User: What is the target, and where is its site?

Expert: It is the archaeal transcription factor Pcc1, and the site spans helices, strands and an adjoining loop. All structures and binding effects here come from computation, not experiment.

User: The target sequence is: MHKAEFVLEFETEKEAKIIFNSLYPEIKHRIPKTMVETKLSKSKIFLTICANTTSSLRAACNSYLRWIKTAVDVKDKISK

The starting nanobody, numbered sequentially, is: EVQLVESGGGLVQAGGSLRLSCVASGIGANVDYMAWYRQPPGNERDWVATIIKKLEMYADSVKGRFTVSRDNAKNTLYLQMNSLEPEDTATYYCWDIDKDIWGQGTLVTVSS

Imagine the swaps K53H+E56F+I97W in this binder. How would affinity compare?

Expert: Predicted affinity is far lower. Beforehand, Lys53 in the binder's CDR2 loop pairs with target Asp76, Glu56 grazes target Val7, and CDR3's Ile97 rests on target Leu65 and Arg66. Tryptophan may be too bulky there, but the variant has no reliable pose to check.

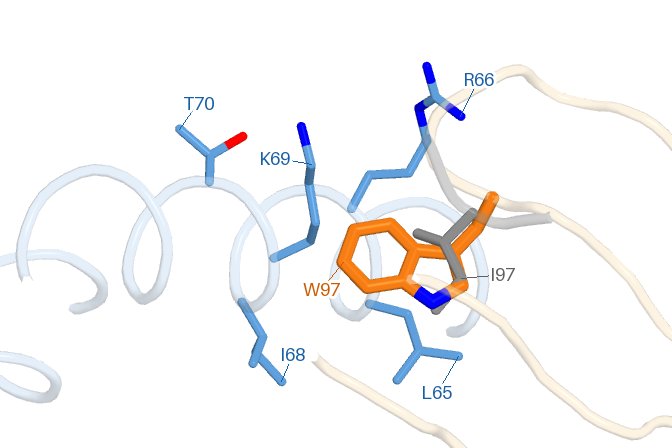
I97W overlaid on the earlier pose near target Leu65 and Arg66, with the old side chain gray, the new orange and the target blue. These views use one predicted model apiece and draw its polar contacts as dashes; only those that persist from model to model count as bonds in the text.

User: True or false: Y58K+D98Y+D100I binds about as well as the start.

Expert: False; predicted binding is far worse. CDR2's Tyr58 only brushes target Glu5. In CDR3, Asp98 forms a salt bridge with target Lys69, and Asp100 lies near target Arg66. Removing acids beside these positive residues plausibly hurts, though the new contacts are uncertain.

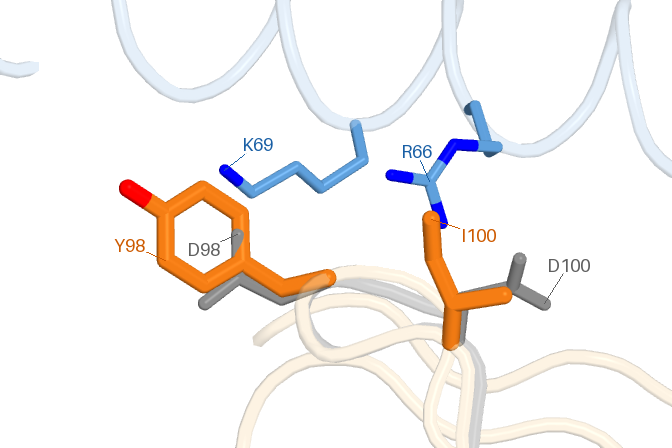
D98Y+D100I overlaid on the earlier pose, with target Arg66 and Lys69.

User: Is I52L+K53L+D98E better, worse or equivalent?

Expert: Far worse, as modelled, with no dependable placement. CDR2's Ile52 originally nestles against target Ile68, Lys69 and Val72. Leucine branches differently there, and at 53 it cannot form a salt bridge. Glu98 keeps its charge but reaches farther.

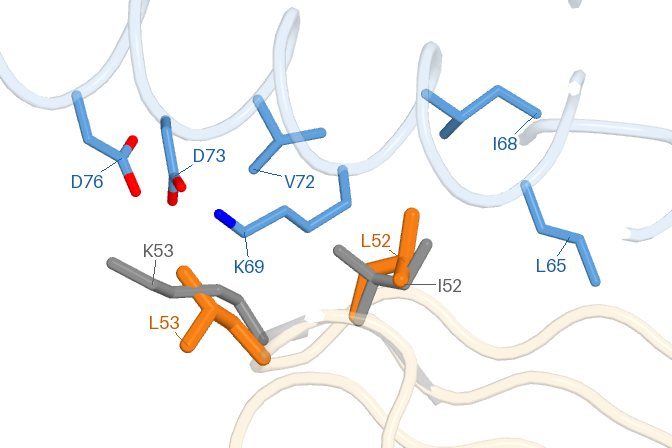
I52L+K53L overlaid on the earlier pose, with target Ile68, Val72 and Asp76.

User: Would Y33F+T50N+D98I hurt the grip?

Expert: Yes, the predicted grip weakens greatly. Phenylalanine lacks the hydroxyl with which CDR1's Tyr33 bonds to target Asp73, asparagine is more polar than CDR2's Thr50 against target Leu65, and Ile98 is uncharged. With the pose unresolved, no swap can be singled out.

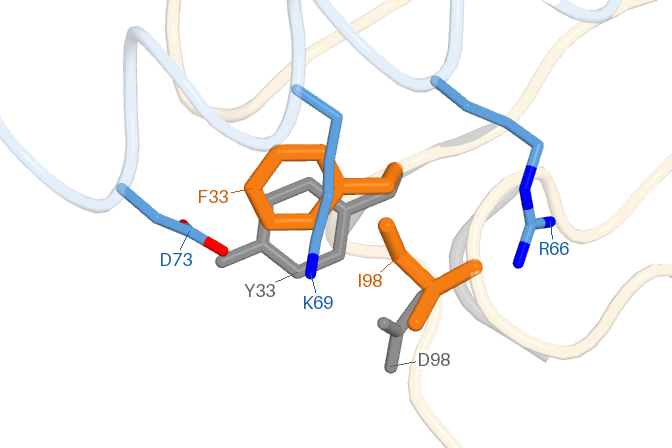
D98I+Y33F overlaid on the earlier pose, with target Lys69 and Asp73.

User: With K54H+M57T, would the binder hold more firmly?

Expert: No, far less firmly in the prediction, which finds no convincing pose. CDR2's Lys54 pairs with target Glu11, while Met57 lies against target Phe6 and Leu8. Histidine is mostly neutral, and threonine may be too short for that hydrophobic patch.

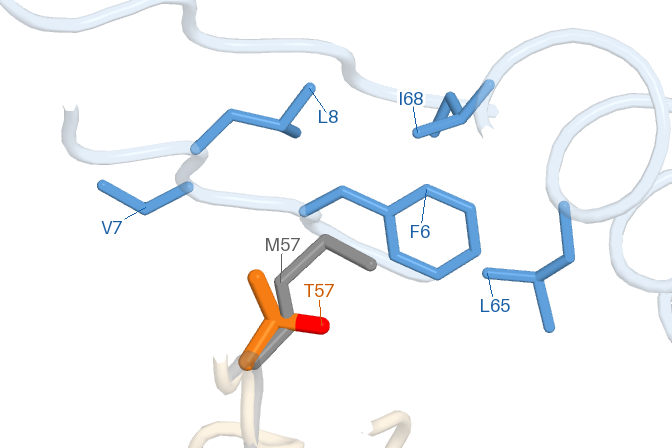
M57T overlaid on the earlier pose, with target Phe6 and Leu8.

User: Picture K53R+M57F+D100E. What happens to affinity?

Expert: Computed affinity falls sharply, and the placement becomes unclear. Both charges survive, facing target Asp76 and Arg66 in the earlier pose. A rigid ring may fit beside target Phe6 and Leu8 less well than flexible Met57.

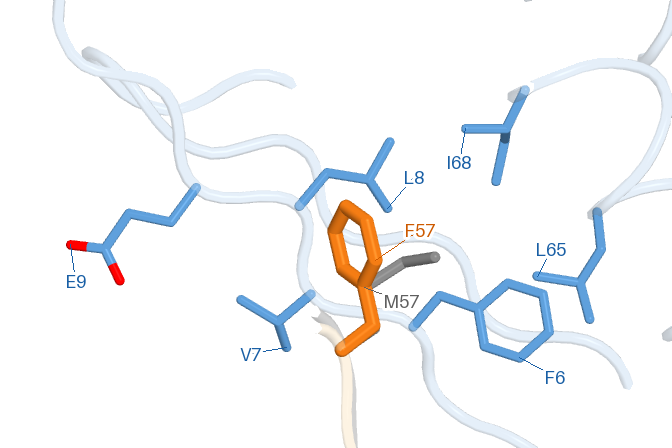
M57F overlaid on the earlier pose, with target Phe6, Leu8 and Leu65.

User: V31T+M57F+D98E leaves binding about equal: true or false?

Expert: False; binding is predicted to be much weaker, with no trustworthy pose. CDR1's Val31 has no lasting target contact, so suspicion falls on Phe57 or the longer acid facing target Lys69, though neither is tested alone.

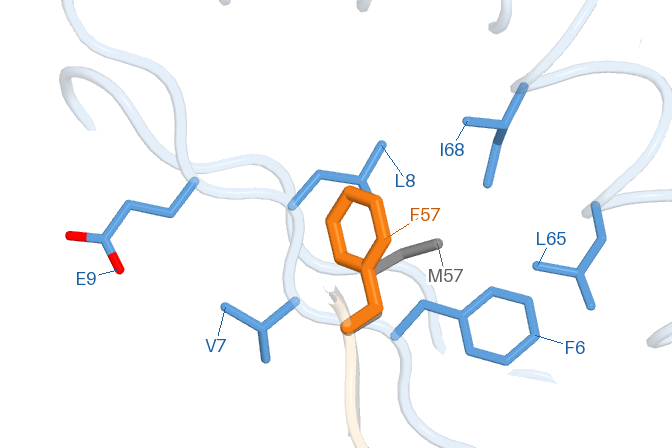
M57F overlaid on the earlier pose, with target Phe6, Leu8 and Ile68.

User: How does Y33S+I52L+D100R rate?

Expert: Worse, by prediction. Ser33 still touches target Lys69 but gives up target Asp73, which binder Lys53 picks up. Leu52 loses target Val72, and Arg100 presses on target Arg66, where like charges probably repel. Binder Glu44 and Lys54 also lose their salt bridges.

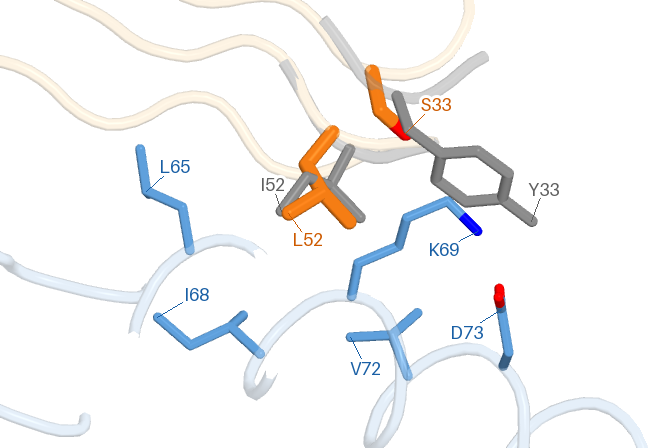
I52L+Y33S, with target Lys69, Val72 and Asp73.

User: Would Y33F+I97L weaken the hold?

Expert: Yes, severely, according to the prediction. Phe33 cannot hydrogen-bond to target Asp73, and Leu97 reshapes the side chain resting on target Leu65 and Arg66. Without a credible pose, the cause stays open.

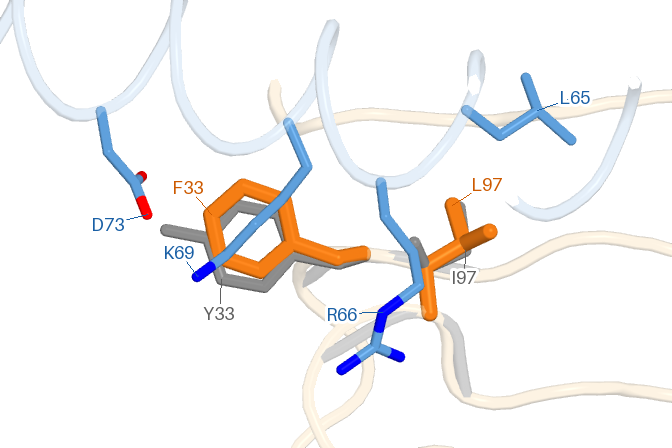
I97L+Y33F overlaid on the earlier pose, with target Leu65, Arg66 and Asp73.

User: Would Y33S+T50G+K53H give a firmer hold?

Expert: Yes, a firmer predicted hold, making this the best design so far. The swapped residues actually touch less: Ser33 keeps only target Lys69, Gly50 leaves target Leu65, and His53 merely grazes target Asp76. But binder Trp47 now reaches Leu65, Leu55 meets target Phe10, and Glu56 bonds backbone to backbone with target Glu9. Smaller side chains may let the binder settle closer.

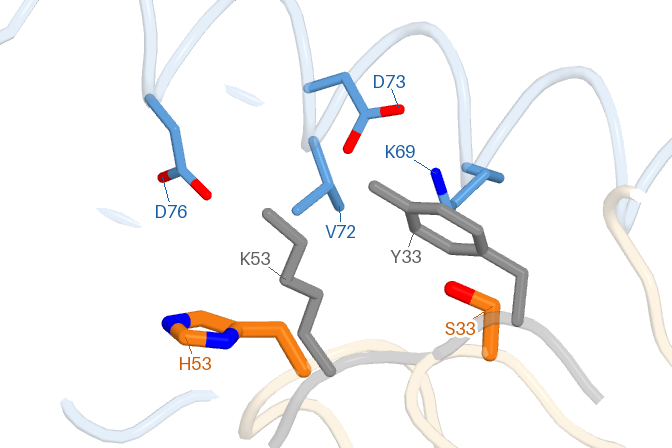
K53H+Y33S, with target Lys69, Asp73 and Asp76.

User: Imagine adding S33F+E56I+M57F to that design. How does affinity compare?

Expert: It is predicted to be far lower, and the pose is uncertain. Met57 now sits among target Leu8, Leu65 and Ile68, where a ring may crowd. Phe33 also restores bulk beside target Lys69, while Ile56 changes a residue whose backbone holds target Glu9.

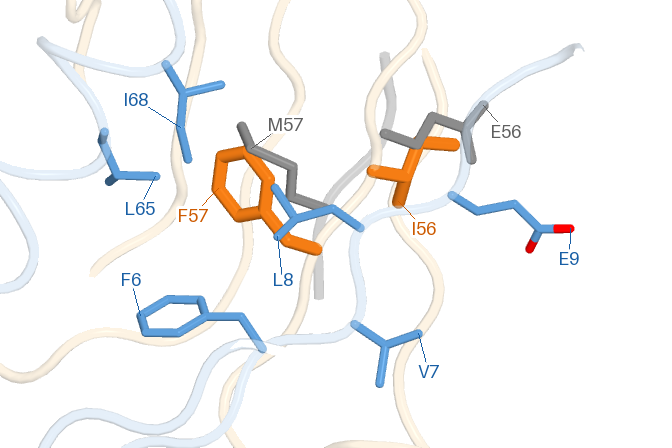
M57F+E56I, with target Leu8, Glu9, Leu65 and Ile68.

User: True or false: I52Q+L55M+M57K matches the best design so far.

Expert: False; modelled binding is far worse, with no settled pose. CDR2's Leu55 covers target Leu8, Glu9 and Phe10, and methionine at least stays greasy. Gln52 and Lys57 bring polar groups to hydrophobic surface around target Ile68, which is probably costly.

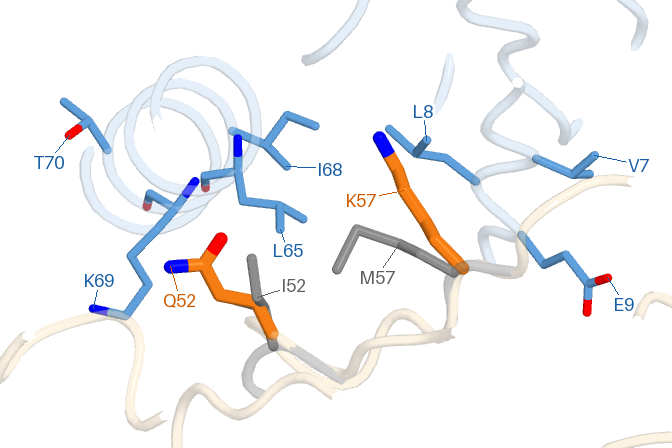
I52Q+M57K overlaid on the earlier pose, with target Leu8, Leu65 and Ile68.

User: Is A35L+K54H+Y58L better, worse or the same?

Expert: Much worse in the prediction. CDR1's Ala35 skims target Leu65, so leucine might crowd it. Lys54 touches target Glu11, and Tyr58 rests on target Glu9 while bonding to target Val7's backbone. The replacements' contacts cannot be read reliably.

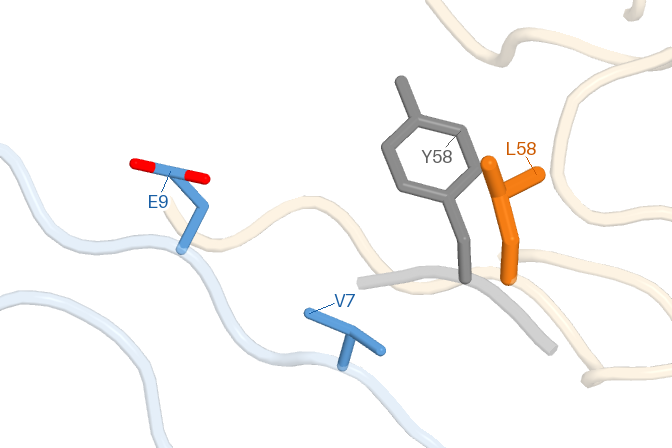
Y58L, with target Val7 and Glu9.

User: Would L55I+I97W damage the grip?

Expert: Yes, the expected grip is far weaker, and no clear pose emerges. Isoleucine branches nearer the backbone, perhaps spoiling Leu55's fit against target Leu8 and Phe10. Trp97 again adds bulk at target Leu65 and Arg66.

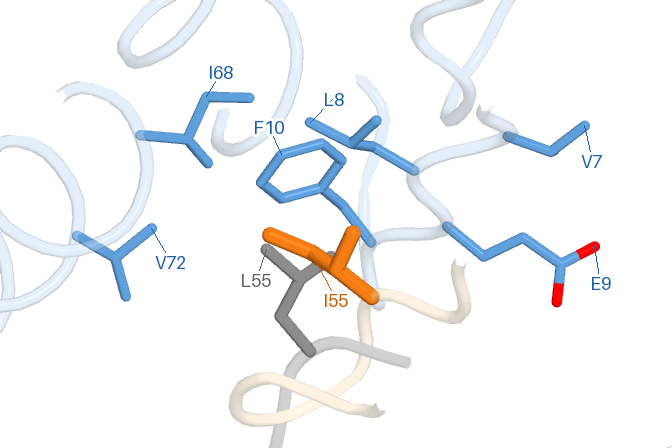
L55I, with target Leu8, Glu9 and Phe10.

User: Had the swaps been Y58G+D100E, would it hold tighter?

Expert: Yes, it is predicted to, and both swaps carry forward. Gly58 stops touching target Glu9 but keeps the backbone bond to target Val7. Glu100 forms a salt bridge with target Arg66, which the shorter aspartate hardly reached. Framework Glu44 also regains its bridge to target Arg58, lost in the Y33S+T50G+K53H trial. These charge pairs may explain the gain.

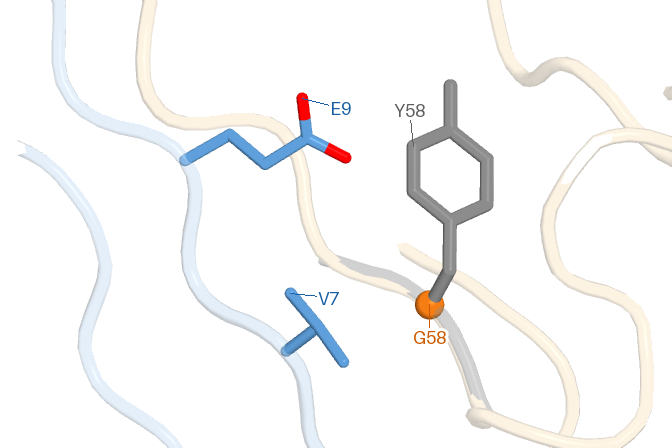
Y58G, with target Val7 and Glu9.

User: Suppose that design takes H53K+E56L+G58Y. Where does affinity go?

Expert: Predicted affinity rises, so these swaps stay. His53 had come to hydrogen-bond with target Asp73; lysine forms salt bridges with both Asp73 and Asp76. Leu56 keeps the backbone bond to target Glu9 without a negative charge, and Tyr58 rests on Glu9 again. Any of them could contribute.

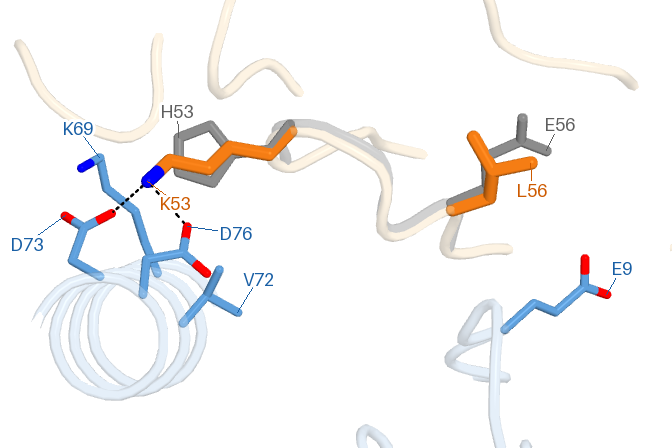
H53K+E56L, with target Glu9, Asp73 and Asp76.

User: Which design is best overall?

Expert: That last one, carrying Y33S+T50G+E56L+D100E relative to the start, is predicted to bind far better than the original: EVQLVESGGGLVQAGGSLRLSCVASGIGANVDSMAWYRQPPGNERDWVAGIIKKLLMYADSVKGRFTVSRDNAKNTLYLQMNSLEPEDTATYYCWDIDKEIWGQGTLVTVSS

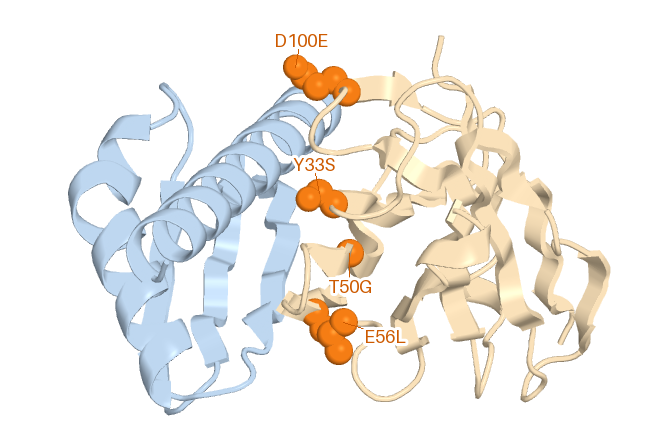
The final complex, target pale blue and binder pale orange, with side chains that differ from the start as orange spheres.

User: What does this target want from a binder?

Expert: The predictions favor hydrophobic side chains of the right shape: binder Ile52, Leu55 and Met57 over target Leu8, Phe10, Leu65, Ile68 and Val72, with Tyr37, Trp47, Trp95 and Ile97 gathered around Leu65. Small residues at binder 33 and 50 accompany backbone pairing of binder 56, 58 and 60 with the target's strand at Glu9, Val7 and Glu5.

They also favor complementary charges: binder Lys53 facing target Asp73 and Asp76, and binder Glu44, Asp98 and Glu100 facing target Arg58, Lys69 and Arg66, respectively.

They disfavor rings or polar residues at binder 57, tryptophan at 97, a positive charge at 100, and replacing Ile52, Leu55 or Asp98. Every trial combines swaps, so these single-position lessons remain inferences.